The starting design is an 88-residue minibinder that sits against the sporulation protein YabP from Bacillota, using its third helix and second strand. All structures and binding outcomes here come from computation rather than experiment.

Target: MENKGSPLYQLTLTNREVLSATGVLQVESFDDSQIVAATKLGPLVIKGEGLHITHLNLEEGQLTLEGVVSGIQYVEDRKAKLKTRSKGIMDRLFK

Starting binder: EFDEEALLREAEEQVARMPEESQRTFEELKRSGALMRHIRNMARLVRAIMRALRGKPGYEIRSQFVPYRDANGRPKIRGFVRVVDLNQ

This is the structural model for those sequences.
């Protein structure tokens, strides 16, 4: 097994209460039950209750949120094309 | 704070143009304190984007607020944020 210089993007979920993600390009939408983010690995949807962002650094691509996490899903569909375009703008800003 | 006040004003203006049901939902959120919690978190997101843009010209941050009720009838508000390239 070898990481041949490829970047590592991670999700860490602790106690279903703290979720940390890297490779985050943008937070597209937010409420206390759902967060939608564009990431290097594709669109990411996080569902739960009482969700709030505790750390966000878009220069480093870091997002931490707290609450009760009930779902984590990478999403693939036709509408992601529009989100990917928004993602492309953020990629250009950070390249 | 300044960007919290601006976001609240923007949300109020947007919701005022929505159906009466949305306005009632928004008022419930305001009374319960849920609206200001949402605004504070949106301000955190907007500030992070502004920091990433760091004075680069030609970009605009646009926010949208959508009051709604979940499956259990509880009032909620979803925020949307996008960065628009004005050079398009």
């Amino acid at each position: 097994m070898e990481n041949k210089g490829s970047p590592l993007y991670q999700l860490t979920l602790t106690n279903r209460e703290v979720l940390s993600a890297t490779g985050v390009l943008q937070v597209e939408s937010f409420d206390d039950s759902q967060i939608v983010a564009a990431t290097k690995l594709g669109p990411l949807v996080i569902k739960g209750e009482g969700l709030h962002i505790t750390h966000l650094n878009l220069e480093e691509g870091q997002l931490t949120l707290e609450g009760v996490v009930s779902g984590i899903q990478y999403v693939e569909d036709r509408k992601a094309k529009l989100k990917t375009r928004s993602k492309g703008i953020m990629d250009r800003l950070f390249k | 704070e300044f960007d919290e006040e601006a976001l609240l004003r923007e949300a109020e203006e947007q919701v005022a143009r929505m159906p009466e049901e949305s306005q009632r939902t928004f008022e419930e959120l305001k009374r319960s304190g849920a609206l200001m919690r949402h605004i504070r978190n949106m301000a955190r997101l907007v500030r992070a984007i502004m920091r990433a843009l760091r004075g680069k010209p030609g970009y605009e941050i646009r926010s949208q607020f959508v009051p709604y009720r979940d499956a259990n009838g509880r009032p909620k508000i979803r925020g949307f944020v996008r960065v628009v390239d004005l050079n398009q």

On the binder's helix 3, His38 and Asn41 meet target Phe30, Arg44 meets target Ile53, and Leu45 rests on target Val27 and Leu56. On strand 2, Gly79 and Val81 form backbone hydrogen bonds with target Phe30 and Glu28, while Lys76 and Arg78 form salt bridges with target Asp32 and Asp31. Each mutant is made from the running best, initially this binder, and compared with it.

## Mutant 1

True or false: L53W, Y68H and G79M would boost predicted affinity.

Result: False; predicted affinity falls. Trp53 trades target Leu93 for Leu58, and His68 keeps a hydrogen bond to target Asp31 but loses the packing. Met79 retains its backbone bond, yet the pose shifts and Leu45 leaves target Leu56. No single substitution can be blamed.

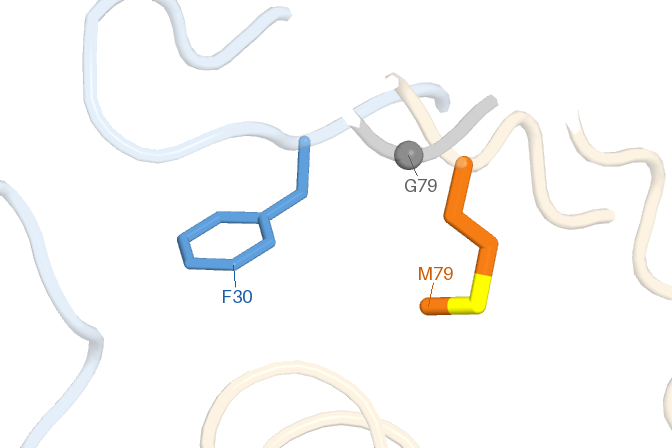
G79M beside target Phe30, with the old side chain gray, the new one orange and target residues blue. Each close-up shows one of several predicted models, with close polar atoms joined by dashes; the text follows the consensus of the predictions, so the two can differ.

## Mutant 2

In your view, does G79R make the modelled binder stick better?

Result: No, predicted binding is far worse, and no reliable pose emerges. Gly79 pairs with the backbone of target Phe30, where there is probably little room for a long, charged side chain.

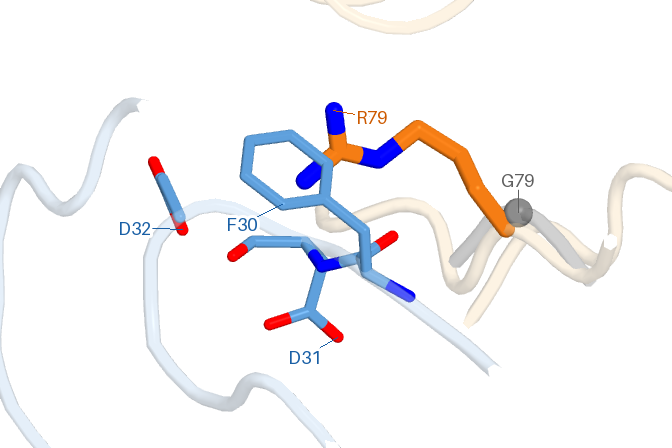
G79R laid onto the earlier pose, near target Phe30, Asp31 and Asp32.

## Mutant 3

Which direction does predicted binding move with L45Y?

Result: Downward. Tyr45 keeps leucine's contacts, adds target Phe30 and hydrogen-bonds to the backbone of target Val27. However, Val81 loses its backbone bond to target Glu28, suggesting that the bulky ring disturbs the strand pairing.

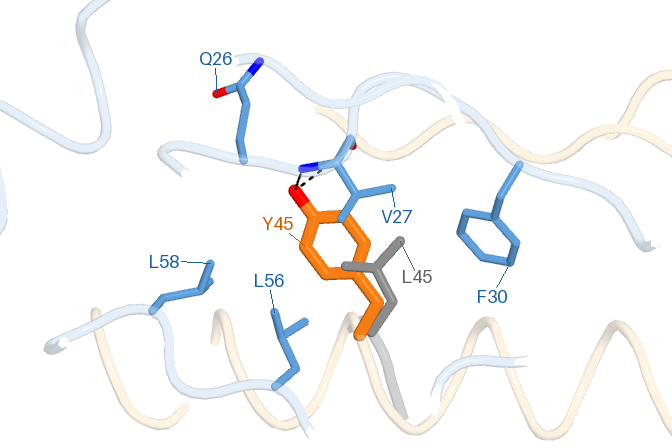
L45Y among target Val27, Phe30 and Leu56.

## Mutant 4

True or false: Y68R, G79A and F80Y would raise computed affinity.

Result: False; computed affinity drops. Arg68 loses tyrosine's hold on target Asp31, Ala79 adds packing against target Phe30, and Tyr80 stays on target Ser29. The pose shifts, perhaps because of the lost contact or the added methyl group.

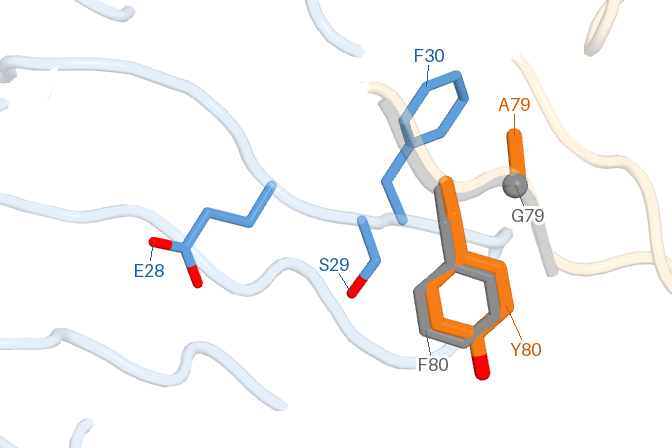
G79A and F80Y along target Glu28, Ser29 and Phe30.

## Mutant 5

Would you expect L45R, A52I and Y59F to improve binding?

Result: No, predicted binding is much worse, with no dependable pose. All three original residues touch hydrophobic target side chains. Placing a charge against target Val27 and Leu56 is a plausible cause, though Arg45 is not tested alone.

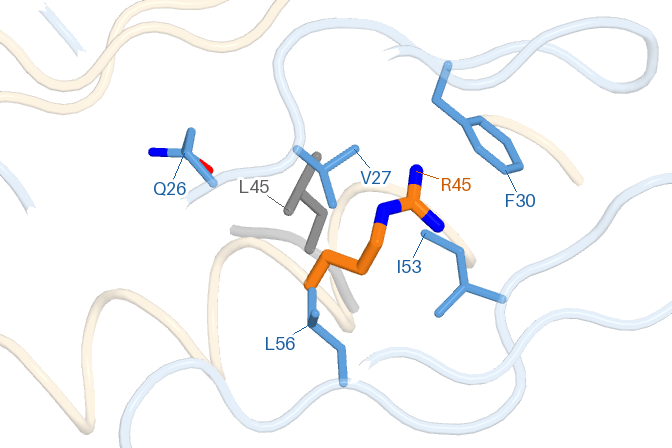
L45R laid onto the earlier pose, near target Val27, Phe30 and Leu56.

## Mutant 6

Which way does modelled binding go with R17E, L29A and Y59K?

Result: Sharply downward. Lys59 loses tyrosine's packing against target Ile89 and Leu93, and Arg44 and Arg78 also shed contacts. Binder positions 17 and 29 have no lasting target contact before or after, so any effect there may act through the fold.

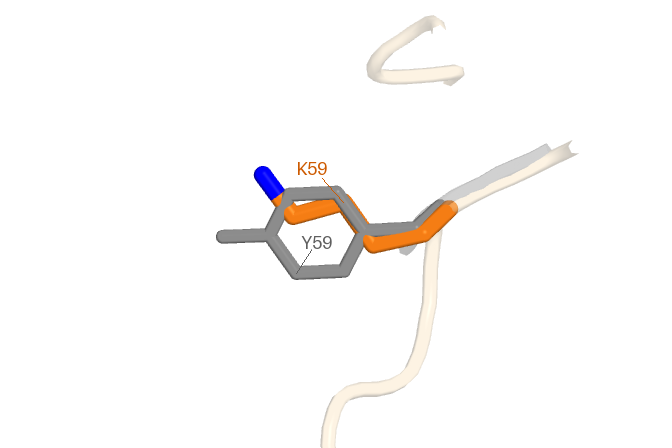
Y59K, with the old binder laid onto the new pose and no target residue close enough to draw.

## Mutant 7

True or false: I77M, R78K and F80K would increase predicted affinity.

Result: False; predicted affinity declines. Lys78 keeps the salt bridge to target Asp31 without arginine's broad packing, and Lys80 only grazes target Ser29, where phenylalanine rested. Position 77 stays marginal. Thinner packing along the strand may be responsible.

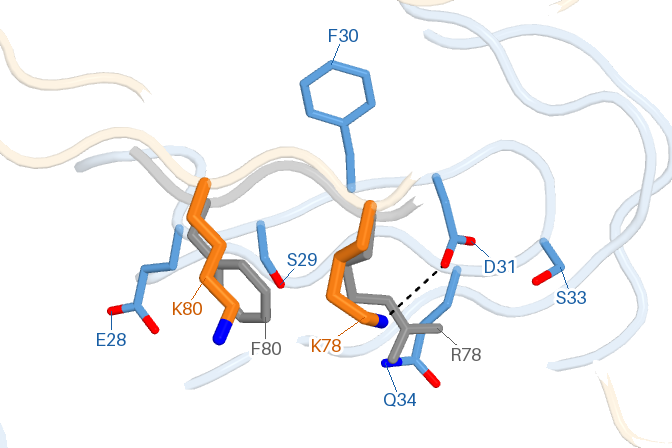
R78K and F80K facing target Ser29, Asp31 and Gln34.

## Mutant 8

Do you think R44L helps the modelled binder stick?

Result: Yes, predicted binding improves, and this becomes the running best. Leu44 gives up arginine's hydrogen bond to the backbone of target Ile53 but still packs against that residue, now joined by Asn41. A compact nonpolar side chain seems to suit this hydrophobic patch.

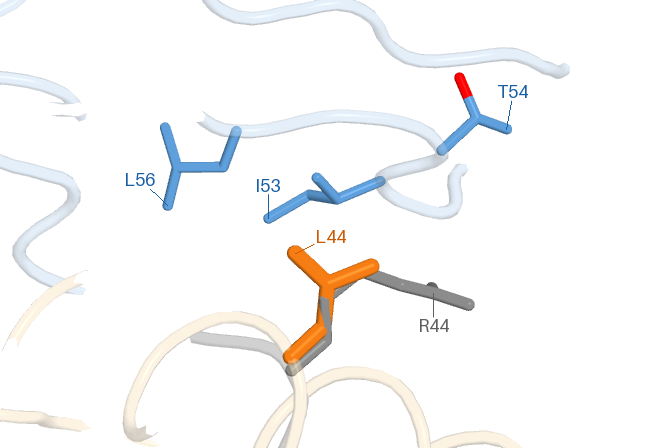
R44L beside target Ile53, Thr54 and Leu56.

## Mutant 9

Which direction does computed binding move with L45I?

Result: Upward, so L45I joins R44L in the running best. Ile45 keeps target Val27 and Leu56 and exchanges target Phe30 for Ile53. Isoleucine is the same size as leucine but branches nearer the backbone, so the gain probably comes from shape.

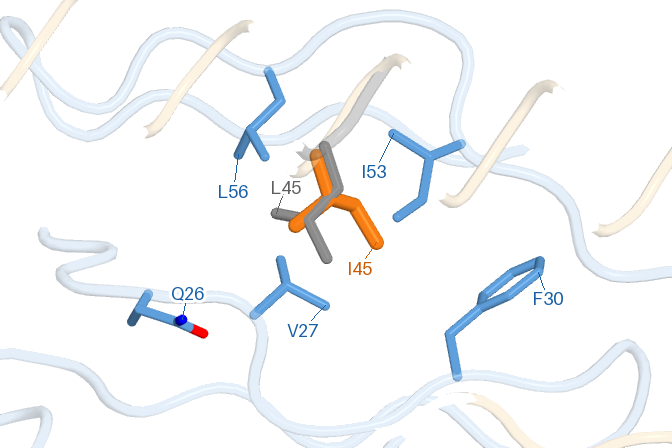
L45I among target Val27, Phe30, Ile53 and Leu56.

## Mutant 10

True or false: Y59F, R78K and V83T would boost modelled affinity.

Result: False; modelled affinity stays about level, and the running best stands. Lys78 loses the hydrogen bonds to target Ser29 and Gln34 but still pairs with target Asp31. Position 59 is by now off the interface, and position 83 only skims it.

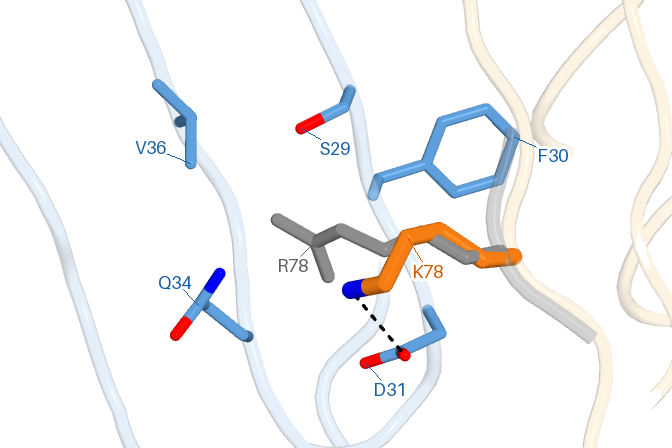
R78K near target Ser29, Asp31 and Gln34.

## Mutant 11

In your view, do L44M, I49T and R51E improve predicted binding?

Result: No, it stays roughly where it was. Met44 extends leucine's contacts to target Thr54 and His55, but Thr49 largely withdraws from target Leu58, and Glu51 puts a like charge near target Glu59. Gains and losses may cancel.

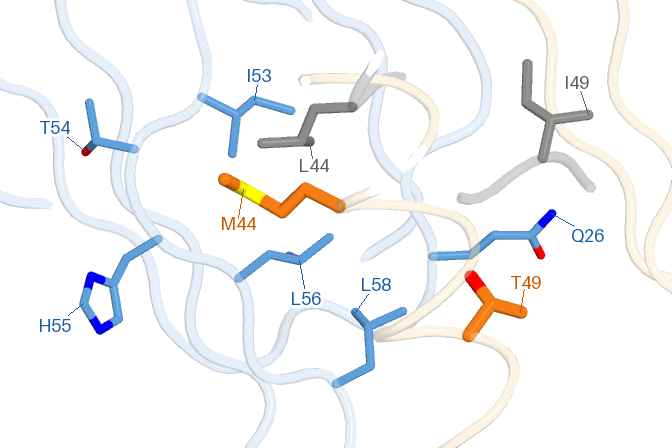
L44M and I49T near target Ile53, His55, Leu56 and Leu58.

## Mutant 12

Where does predicted binding go with I77K, F80Q and V83F?

Result: Steeply downward. Lys77 gains a salt bridge to target Asp32 and Gln80 stays on target Ser29, while Phe83 loses valine's faint contacts. The hydrogen bonds from Val81 to target Glu28 and from Tyr68 to target Asp31 disappear, which may outweigh the new charge pair.

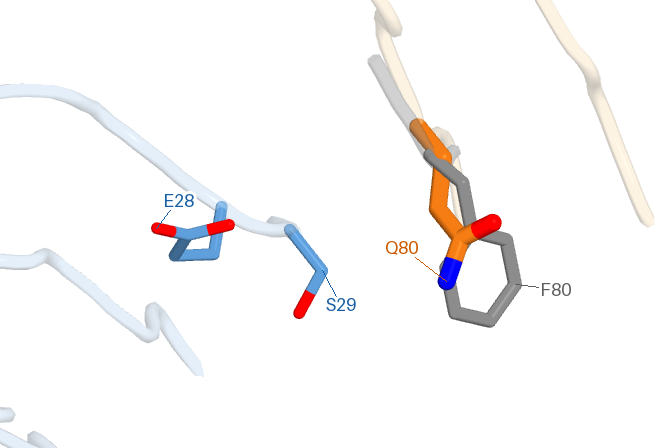
F80Q beside target Glu28 and Ser29.

## Mutant 13

True or false: N41Y, R78V and G79N would raise predicted affinity.

Result: False; predicted affinity falls a long way. Tyr41 loses asparagine's packing and hydrogen bond with target Ile53, and Val78 cannot form the salt bridge to target Asp31. Asn79 presses on target Phe30 and the pose shifts, suggesting crowding at position 41, 79 or both.

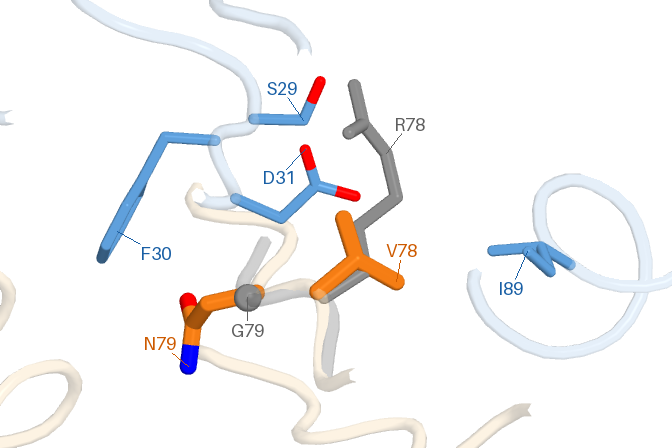
R78V and G79N near target Phe30 and Asp31, with the old binder laid onto the new pose.

## Mutant 14

Would you expect E1S to make the binder stick better?

Result: No, predicted binding is about the same. Neither glutamate nor serine at the binder's first position holds the target, and the small packing gains elsewhere bring no clear benefit.

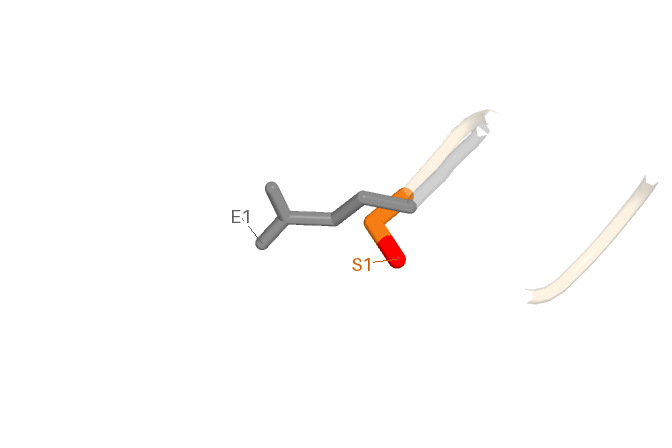
E1S, with no target residue close enough to draw.

## Mutant 15

Which direction does modelled binding move with R78G?

Result: Nowhere; it stays essentially flat. Gly78 gives up the salt bridge to target Asp31 and hydrogen bonds to target Ser29 and Gln34. The contacts do not explain this tolerance, though polar bonds that compete with water often contribute little.

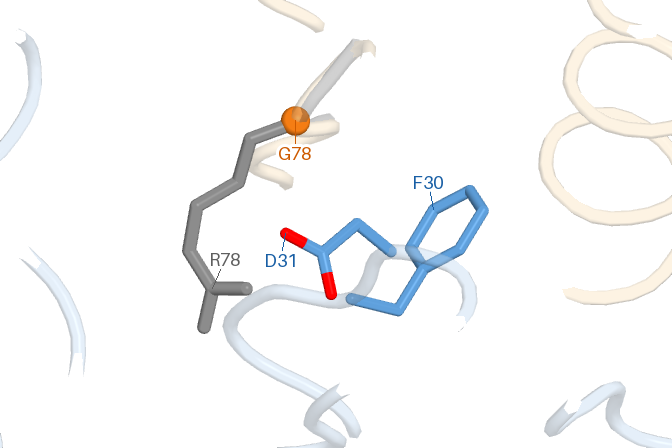
R78G near target Phe30 and Asp31, with the old binder laid onto the new pose.

## Mutant 16

True or false: N41Q, I49T and R82H would increase computed affinity.

Result: True; computed affinity rises, and all three enter the running best. The longer Gln41 preserves asparagine's contacts, including the hydrogen bond to the backbone of target Ile53. The pose shifts, Met42 meets target Phe30, and Ala52 settles on target Leu58 as Thr49 recedes. His82 remains peripheral. The helix may sit better, but the credit belongs to the set.

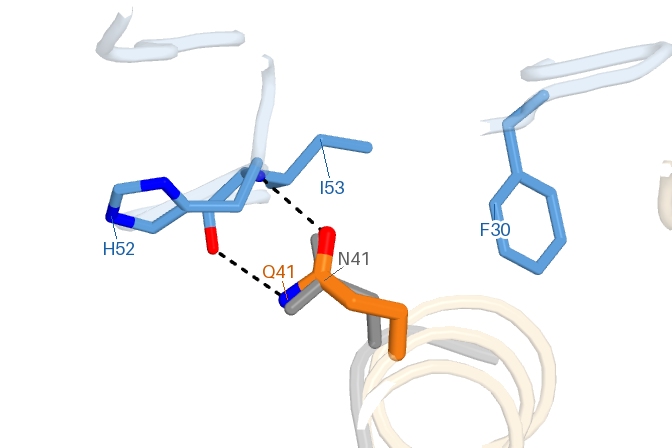
N41Q beside target Phe30, His52 and Ile53.

## Mutant 17

Do you think H38M, R62V and S63V strengthen predicted binding?

Result: No, it hardly changes. Met38 takes histidine's place against target Phe30, while positions 62 and 63 stay off the interface. Arg78 gains contacts with target Ser29 and Phe30, but Leu44 leaves target Ile53.

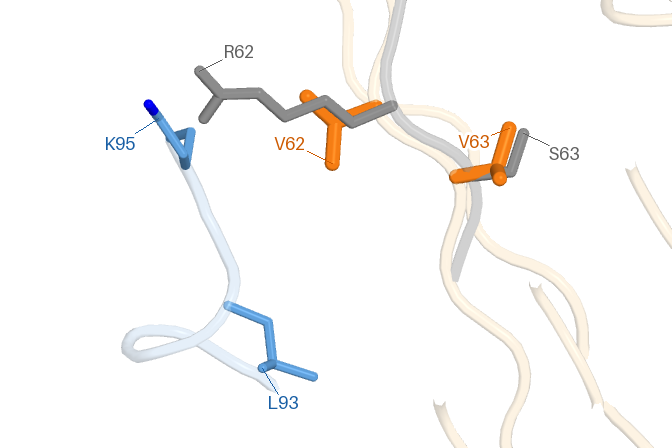
R62V and S63V with target Leu93 and Lys95, the old binder laid onto the new pose.

## Mutant 18

Which way does computed binding go with Q41F, A48L and F80Y?

Result: Far downward. Phe41 keeps only target Phe30 and lacks the amide that bonded to target Ile53. Leu48 loses target Leu58, while Tyr80 stays on target Ser29. In the shifted pose, Leu44 and Ile45 both leave target Ile53, as though the larger side chains prop the helix away.

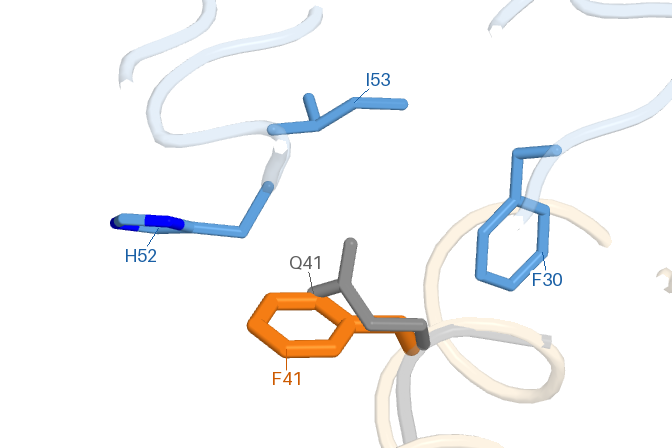
Q41F near target Phe30, His52 and Ile53, with the old binder laid onto the new pose.

## Mutant 19

True or false: R51H, R78K and V83L would boost predicted affinity.

Result: False; predicted affinity stays roughly level. Lys78 reproduces arginine's packing and salt bridge with target Asp31, while positions 51 and 83 still only brush target Glu59 and Gln26.

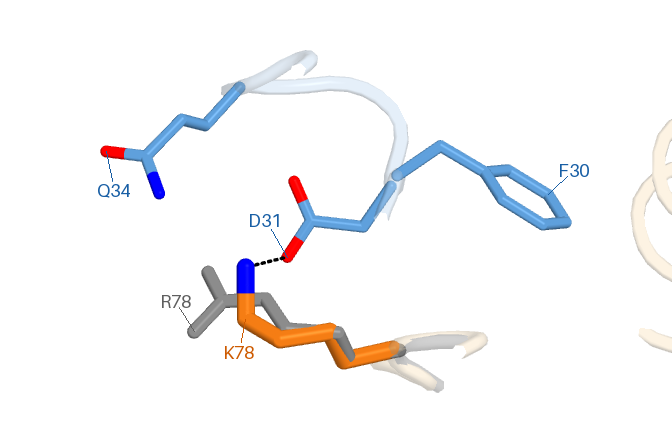
R78K near target Phe30, Asp31 and Gln34, with the old binder laid onto the new pose.

## What this target wants

The overall best design carries N41Q, R44L, L45I, I49T and R82H. It is predicted to bind far better than the start, with a confidently modelled interface.

Final binder: EFDEEALLREAEEQVARMPEESQRTFEELKRSGALMRHIRQMALIVRATMRALRGKPGYEIRSQFVPYRDANGRPKIRGFVHVVDLNQ

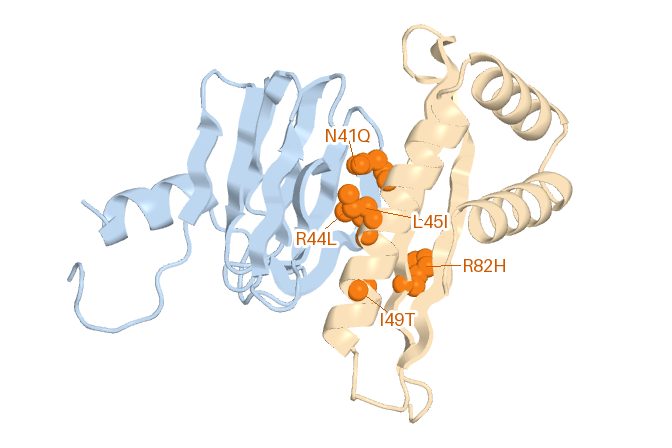
The final complex, with the target pale blue, the binder pale orange and side chains that differ from the start as orange spheres.

The predictions favor medium-sized nonpolar side chains where helix 3 covers target Val27, Phe30, Ile53 and Leu56. Leu44 and Ile45 have the clearest support, since each helps as a single substitution. At position 41 they favor an amide that can reach the backbone of target Ile53, and the best design keeps small alanines at 48 and 52, though this evidence comes from combined substitutions.

Along strand 2, they favor glycine at 79 and intact backbone pairing of Gly79 and Val81 with target Phe30 and Glu28. Tyr68 and Phe80 seem worth keeping, although neither is changed alone. Arg78 looks well connected, yet its side chain can go at little predicted cost.

The changes to avoid, by these predictions, are tyrosine and probably arginine at 45, arginine and probably any added side chain at 79, and, less certainly, an aromatic ring at 41.